# Nanobody mutations at the surface of a glutaredoxin domain-containing protein

The nanobody covers a surface made mostly of loops and bordered by helices, where hydrophobic and aromatic side chains mix with acidic ones and exposed backbone. The target is a glutaredoxin domain-containing protein. Plausible as they may look, all structures and binding effects described here are predictions, not measurements.

Target sequence: MNKTPIVFSMEGCPHCDNLKKQLKERKIDFIEKDVDKKENEVLYESFSKKVDSTYLPAVLIGKKAFIAEKSYKTIDQAVDIIESYLQELSHRENR

Starting nanobody: QVQLQESGGGLVQAGGSLRLSCAASGNIGFIYSMGWYRQAPGKEREFVAAIKWNGRTGYADSVKGRFTISRDNAKNTVYLQMNSLKPEDTAVYYCASTGLSYWGQGTQVTVSS

Predicted starting complex, target first:
């Protein structure tokens, strides 16, 4: 199962930029999916329907979603819970 | 929860104009897609207009050329400028994020002949 975070973002989204910057500072690799690009349209529409939200930024790790205003209220909080979740997944794989 | 608050409805003469506003809650989240739907008495809710954060818009045929949707991303707010209003535009107008399960409370628009 691919555990690399997928970050849904868009150009000109300051909080999307902040999230990406903080993930990089913590050395967390991620795949960026720009929701305005045609190749990401089907994936994002399906994702947004399943989570019942089009708030950005949003992060998908496996089947777990982290959604602005639903999962976190600040970018600092978002990065903390994402990092904790990735560490939890790493422990499961080592056993 | 996401909260959507519509405003700007009212009573207006045919041929007149109104501007509706819809503000979405949130400090750090931007809603990518928002739109307007309307429901007249005894009819099903119908799509009116939608706008994506990148400015791409869509309109129902019945309102093209008369209604303009726009947004202020810094305020998480969309606007519906309604010109050349007709009695058949009379309805409760709802703000919603397209394809999702939550809606605002609605604002009444009444166009008298």
């Amino acid at each position: 199962m691919n555990k690399t975070p997928i970050v849904f973002s868009m150009e000109g989204c300051p909080h999307c930029d902040n999230l990406k910057k903080q993930l990089k500072e913590r050395k967390i690799d991620f795949i960026e999916k720009d929701v305005d690009k045609k190749e990401n349209e089907v994936l994002y529409e399906s994702f947004s329907k399943k989570v019942d939200s089009t708030y950005l930024p949003a992060v998908l790790i496996g089947k777990k979603a982290f959604i602005a205003e639903k999962s976190y209220k600040t970018i600092d909080q978002a990065v903390d819970i994402i990092e904790s979740y990735l560490q939890e997944l790493s422990h499961r794989e080592n056993r | 929860q996401v909260q959507l608050q519509e405003s700007g409805g009212g009573l207006v003469q045919a041929g007149g104009s109104l501007r509706l506003s819809c503000a979405a809650s949130g400090n750090i989240g931007f809603i990518y897609s928002m739109g307007w739907y309307r429901q007249a008495p005894g009819k099903e809710r119908e799509f009116v207009a939608a706008i994506k954060w990148n400015g791409r818009t869509g309109y129902a045929d019945s309102v093209k050329g008369r209604f303009t949707i726009s947004r202020d991303n810094a305020k998480n707010t969309v606007y519906l400028q309604m010109n050349s209003l007709k009695p058949e535009d009379t309805a409760v107008y709802y703000c919603a994020s397209t394809g999702l399960s939550y809606w605002g409370q609605g604002t009444q628009v009444t166009v008298s002949s």

Residues are numbered sequentially along each chain, without an antibody numbering scheme. All mutations are in the nanobody. Each mutant is built on and compared with the current lead, the best design up to that point, which is initially the starting sequence.

## N54Y and S97R

With N54Y in CDR2 and S97R in CDR3, predicted affinity falls. In the starting design, N54 hydrogen-bonds to target D36 and S97 to target T54. Much larger side chains may not fit these polar contacts, but the mutant cannot be placed reliably and neither mutation is isolated.

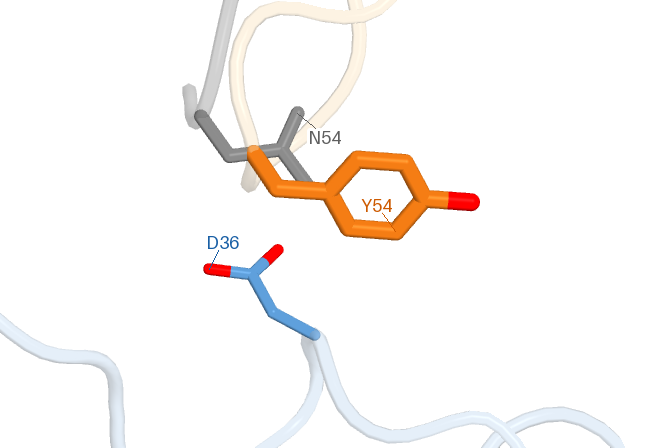
N54Y near target D36, with the mutant laid onto the earlier design's pose (old side chain gray, new one orange, target residues blue). Here and below, any dashes link polar atoms that lie close in one sampled model; some don't hold up in repeat predictions, and the text doesn't count them.

## G29F and F30T

The CDR1 pair G29F and F30T outperforms the starting design in silico and becomes the current lead. G29 offers only a backbone hydrogen bond to target E69, whereas F29 lies against target H15, Y55, A68, E69, Y72 and K73. T30 gives up contact with target C13 but keeps target M10 and the backbone pairing with target L56.

Burying the new ring is a plausible benefit. However, the pose also shifts, adding a salt bridge from binder R56 to target E41 and removing backbone hydrogen bonds at binder S25 and N27.

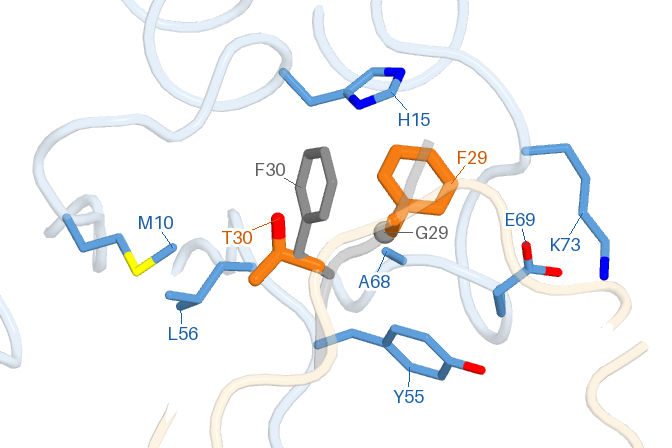
G29F and F30T among target M10, H15, Y55, L56, A68, E69 and K73.

## S33I

Predicted affinity rises sharply with S33I in CDR1, and the mutation is carried forward. Both serine and isoleucine rest against target T54 and form a backbone hydrogen bond with it, while neighboring binder Y32 gains a hydrogen bond to the backbone of target V35. The branched, nonpolar side chain may fit more snugly or steady the loop, though the contacts alone hardly explain so large an effect.

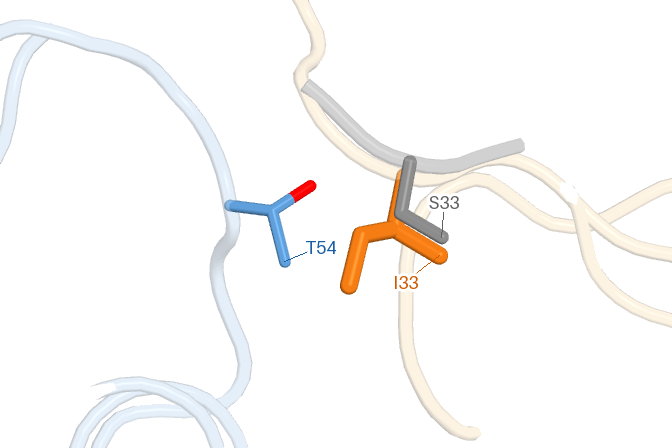
S33I beside target T54.

## Y32R

Y32R, in CDR1, is predicted to be very harmful. The tyrosine nestles among target M10, V35, Y44, T54 and L56 and hydrogen-bonds to V35, D36 and T54. No dependable pose emerges with arginine, whose flexible, charged side chain probably cannot replace a ring in this largely nonpolar pocket.

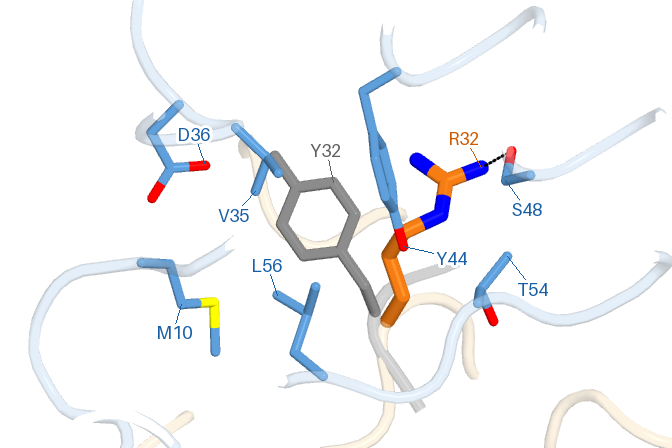
Y32R with target M10, V35, D36, Y44, S48, T54 and L56.

## F29G and T98I

Combining F29G in CDR1 with T98I in CDR3 makes predicted affinity fall steeply. Glycine keeps the backbone hydrogen bond to target E69 but loses the ring's broad contact, which in the current lead includes target P57. T98 lies against target D52 and S53, whereas I98 finds no lasting partner. Either loss could matter.

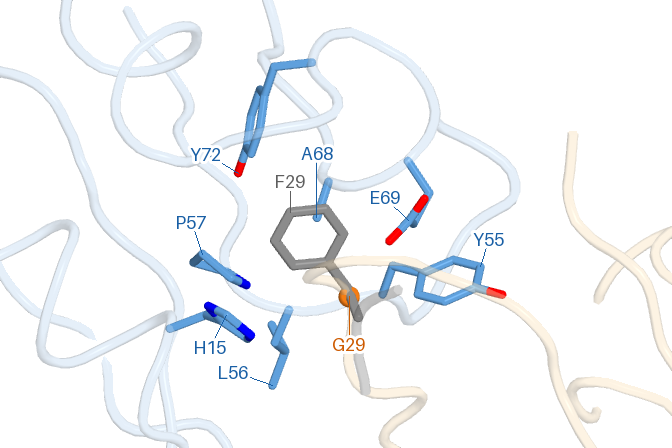
F29G with target H15, Y55, L56, P57, A68, E69 and Y72.

## F29G

On its own, F29G also badly underperforms the current lead in silico. Again only the backbone bond to target E69 survives at this position. Elsewhere, binder Y32 and I33 pack less against target T54, and binder K52 loses its salt bridge to target E45. Removing the ring is enough for a large predicted loss, suggesting that it anchors CDR1.

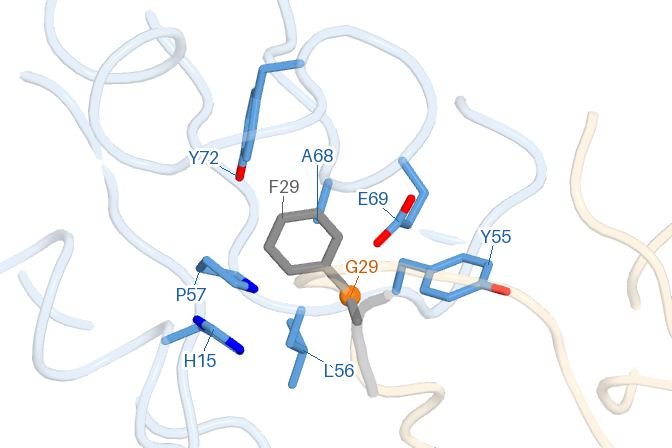
F29G alone, with target H15, Y55, L56, P57, A68, E69 and Y72.

## I33W and S101L

I33W in CDR1 and S101L in CDR3 together are predicted to be very harmful. W33 retains isoleucine's contacts with target T54. L101 meets target K70 but cannot make the serine hydroxyl's hydrogen bond to target D52. That missing bond, the bulk of tryptophan or both may be responsible.

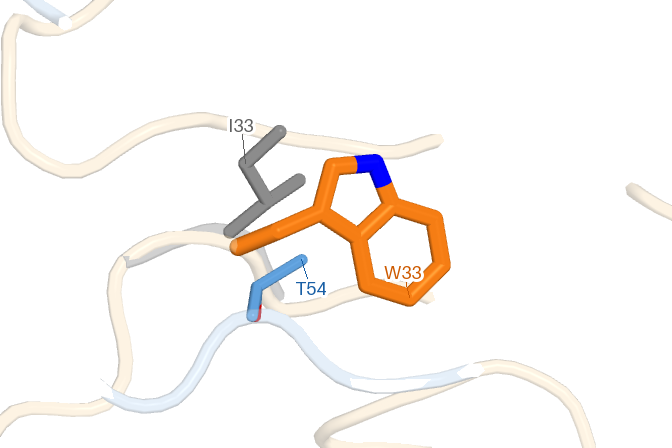
I33W beside target T54.

## F29Q

Predicted affinity falls a long way with F29Q. The phenylalanine spans target H15, Y55, P57, A68, E69, Y72 and K73, while the glutamine mutant has no trustworthy placement. A flexible polar amide seems a poor substitute for a flat hydrophobic ring here.

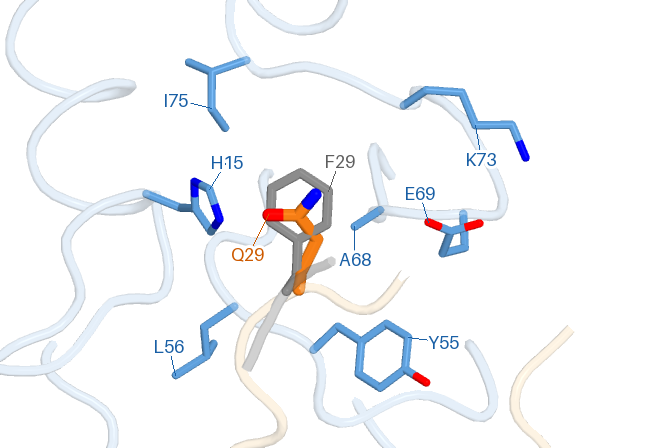
F29Q with target H15, Y55, L56, A68, E69, K73 and I75.

## F29Y and R56L

The mutant carrying F29Y and the CDR2 mutation R56L strongly underperforms in silico. Y29 retains only target Y55, A68 and E69 from phenylalanine's partners, so the extra hydroxyl may hinder seating of the ring. L56 drops arginine's salt bridge to target E41, and binder K52 loses its own to target E45. The losses in packing and charge pairing cannot be separated.

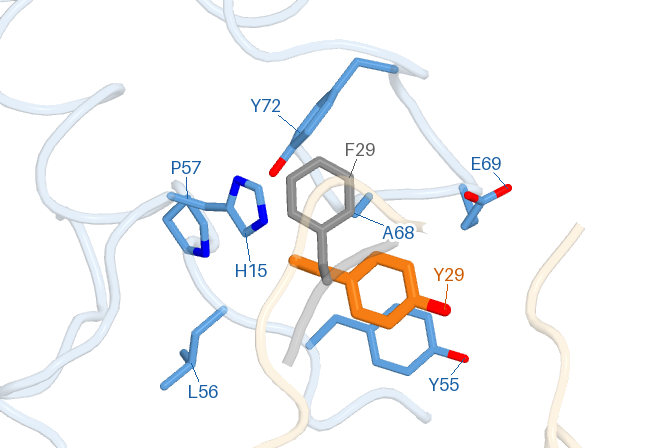
F29Y with target H15, Y55, L56, P57, A68, E69 and Y72.

## W53Y and L100R

Predicted affinity rises with W53Y in CDR2 and L100R in CDR3, and both join the current lead. Y53 sits against target M10 as tryptophan does, and R100, like leucine, only grazes target D52. These contacts do not explain the gain. Longer-range attraction between arginine and the acidic surface is possible, but neither mutation is tested alone.

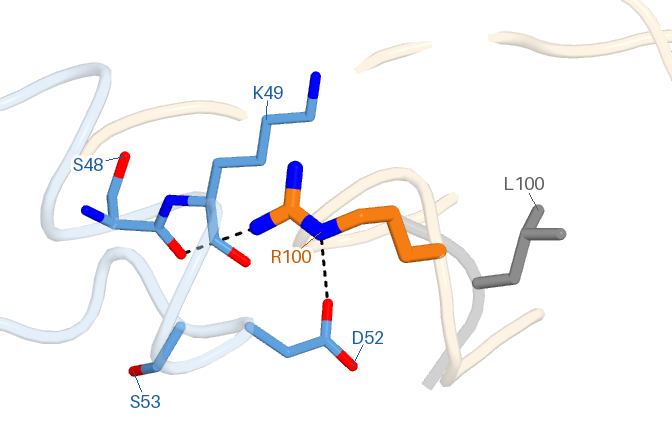
L100R near target S48, K49, D52 and S53.

## S101V

S101V is predicted to be harmful. Serine hydrogen-bonds to target D52, while valine merely brushes it. This carboxylate appears to favor a hydroxyl partner, in line with the earlier mutant containing S101L.

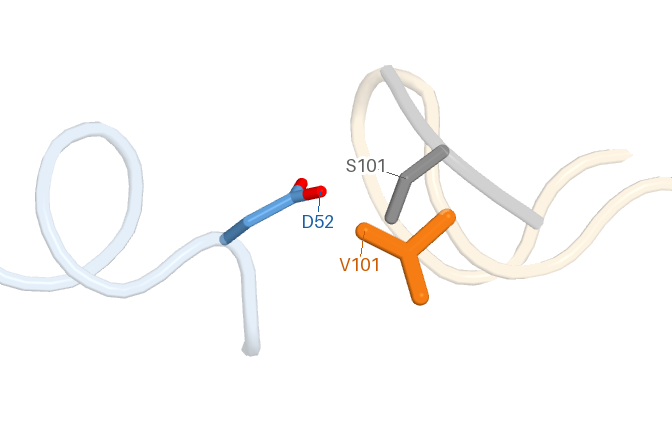
S101V beside target D52.

## F29K and T98N

With F29K and T98N, predicted affinity falls sharply. The current lead has F29 in its broad pocket and T98 against target S53, but the mutant's pose is too uncertain to assign new contacts. Trading the ring for a charged chain is the likelier cause, given the other mutations at position 29, although T98N may contribute.

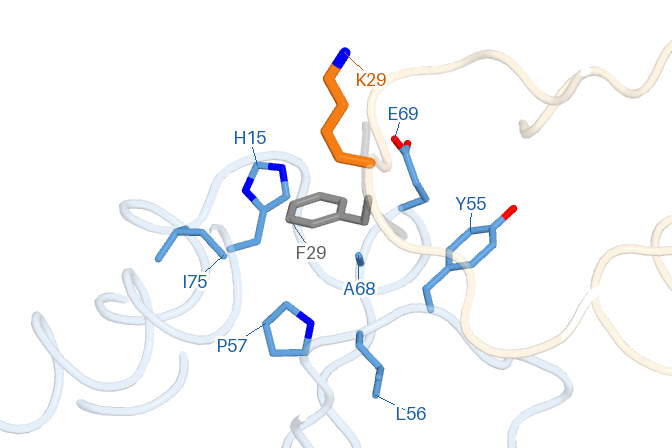
F29K with target H15, Y55, L56, P57, A68, E69 and I75.

## I28N and G99D

The pairing of I28N in CDR1 with G99D in CDR3 underperforms in silico. I28 lies against target E69 and K73 and makes a backbone hydrogen bond to E69; N28 exchanges all this for a backbone bond to target H15. G99 has no persistent partner, and D99 brings a negative charge near target D52. Lost packing and repulsion are both possible causes.

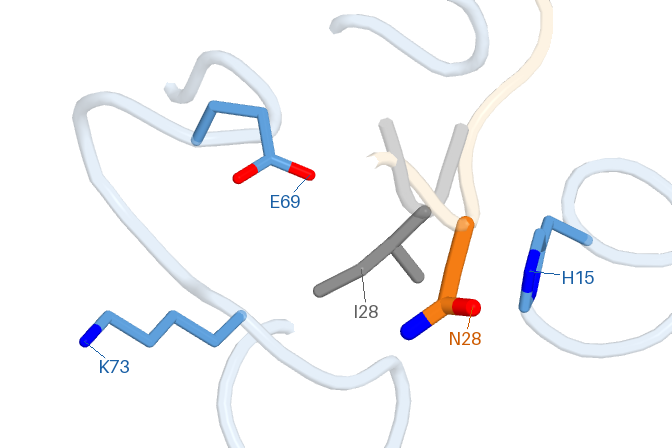
I28N with target H15, E69 and K73.

## I28Y and Y53M

Together, I28Y and Y53M are predicted to be harmful. Y28 leaves target E69 and K73 for H15, while M53 preserves tyrosine's contact with target M10. Binder F29 gains target Y55 but loses target P57 and its backbone bond to E69, and binder T30 loses M10. This suggests a disturbed CDR1, though Y53M may share the cost.

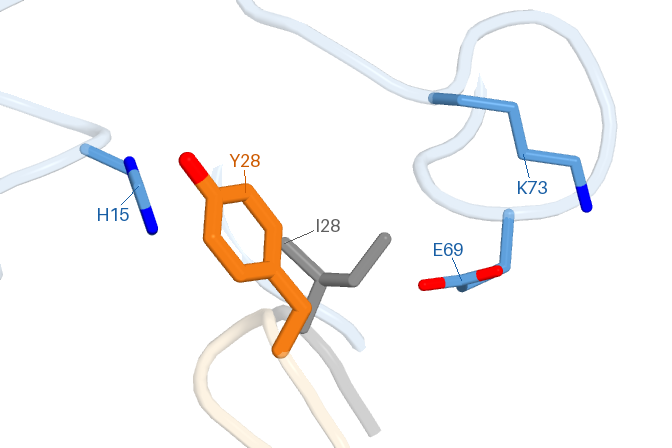
I28Y with target H15, E69 and K73.

## I28N

I28N alone makes predicted affinity fall steeply. Asparagine again turns from target E69 and K73 to H15, and binder F29 also loses its backbone bond to E69. Isoleucine probably holds this stretch of CDR1 against the target loop, a role that contact with H15 does not replace.

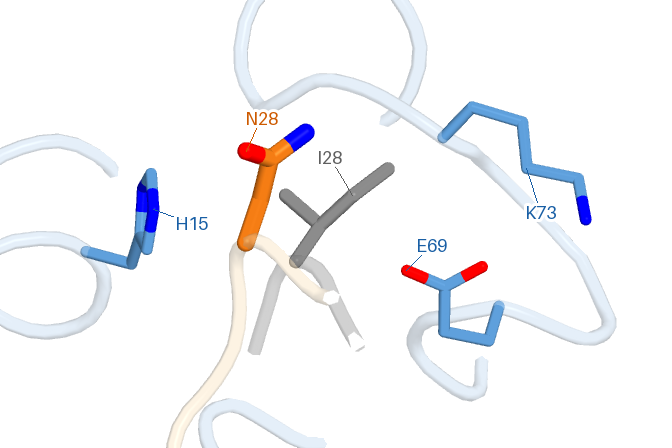
I28N alone, with target H15, E69 and K73.

## I28T and I33A

A mutant with I28T and I33A underperforms in silico by a wide margin. T28 hydrogen-bonds to target H15 instead of engaging E69 and K73, and binder F29 again loses its bond to E69. A33 keeps the contacts with target T54, but binder Y32 no longer bonds to the backbone of target V35. Shrinking either isoleucine could loosen CDR1.

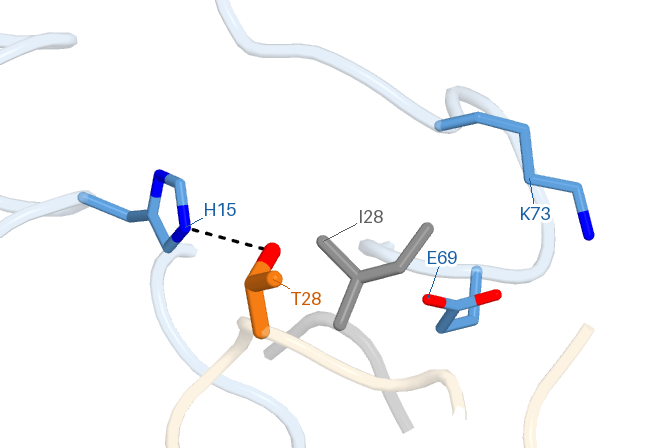
I28T with target H15, E69 and K73.

## I33Y and N54Y

Predicted affinity falls when I33Y is combined with N54Y. Y33 maintains the contacts with target T54, while Y54 trades asparagine's hydrogen bond to target D36 for one to the backbone of target E11. Binder R56 loses its salt bridge to target E41. Binder F29 newly reaches target T74 and I75, but this apparently does not compensate.

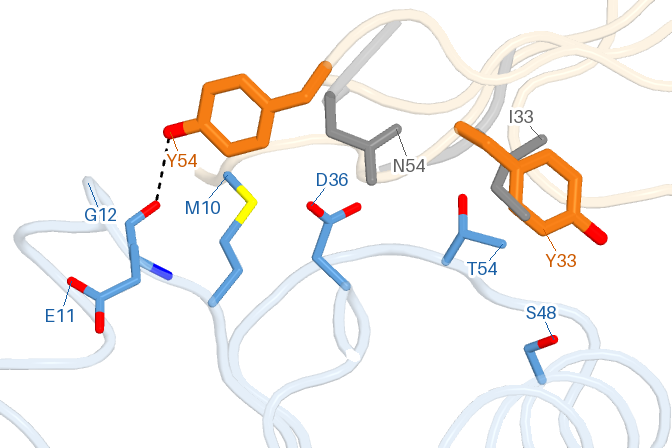
N54Y and I33Y with target M10, E11, G12, D36, S48 and T54.

## G99D

By itself, G99D is predicted to be harmless, with affinity about unchanged, and it is not carried forward. Where glycine has no regular partner, aspartate forms a salt bridge with target K49. The cost of desolvating the charges may cancel the benefit. This points to I28N as the source of the loss in the earlier double mutant.

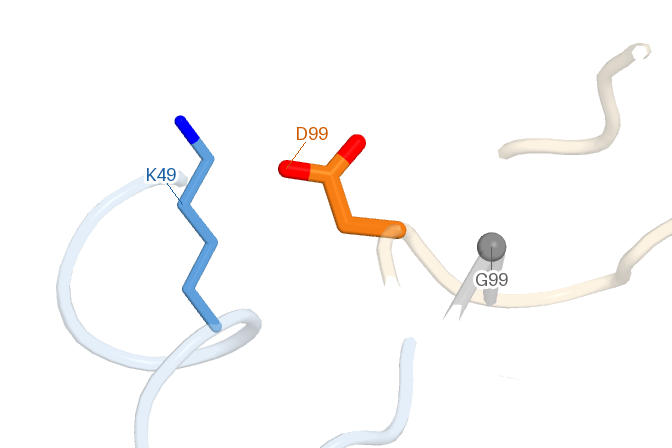
G99D near target K49.

## The resulting design

The best design overall carries G29F, F30T, S33I, W53Y and L100R. It far outperforms the starting nanobody in silico, and its interface is modelled with confidence.

Final sequence: QVQLQESGGGLVQAGGSLRLSCAASGNIFTIYIMGWYRQAPGKEREFVAAIKYNGRTGYADSVKGRFTISRDNAKNTVYLQMNSLKPEDTAVYYCASTGRSYWGQGTQVTVSS

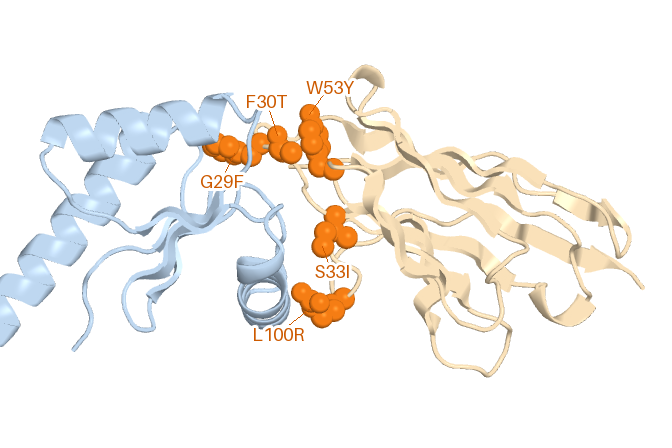
The final complex, with the target pale blue, the nanobody pale orange and side chains that differ from the start as orange spheres.

## What this target wants from a binder

The predictions favor an interface carried by CDR1. Binder position 29 does best with phenylalanine, set among target H15, P57, A68, E69, Y72 and K73, and position 32 with tyrosine in the pocket by target M10, V35, Y44 and L56. Isoleucine is preferred at position 28, against target E69 and K73, and at position 33, against target T54. Backbone hydrogen bonds to target T54, L56 and E69 secure this loop.

Around that core, the favored design gives the target's acids polar partners: binder N54 for D36, S101 for D52, and K52 and R56 for E41, with K52 also reaching E45. Binder Y53 covers target M10. Of these, only S101 is tested by a single mutation.

The predictions argue against removing the rings at binder positions 29 and 32, putting asparagine at 28 or replacing the hydroxyl at 101 with a nonpolar group. Much larger or smaller residues at 33 also look unfavorable, though they appear only in double mutants. A new hydrogen bond or salt bridge does not by itself raise predicted affinity, especially if it displaces CDR1 packing.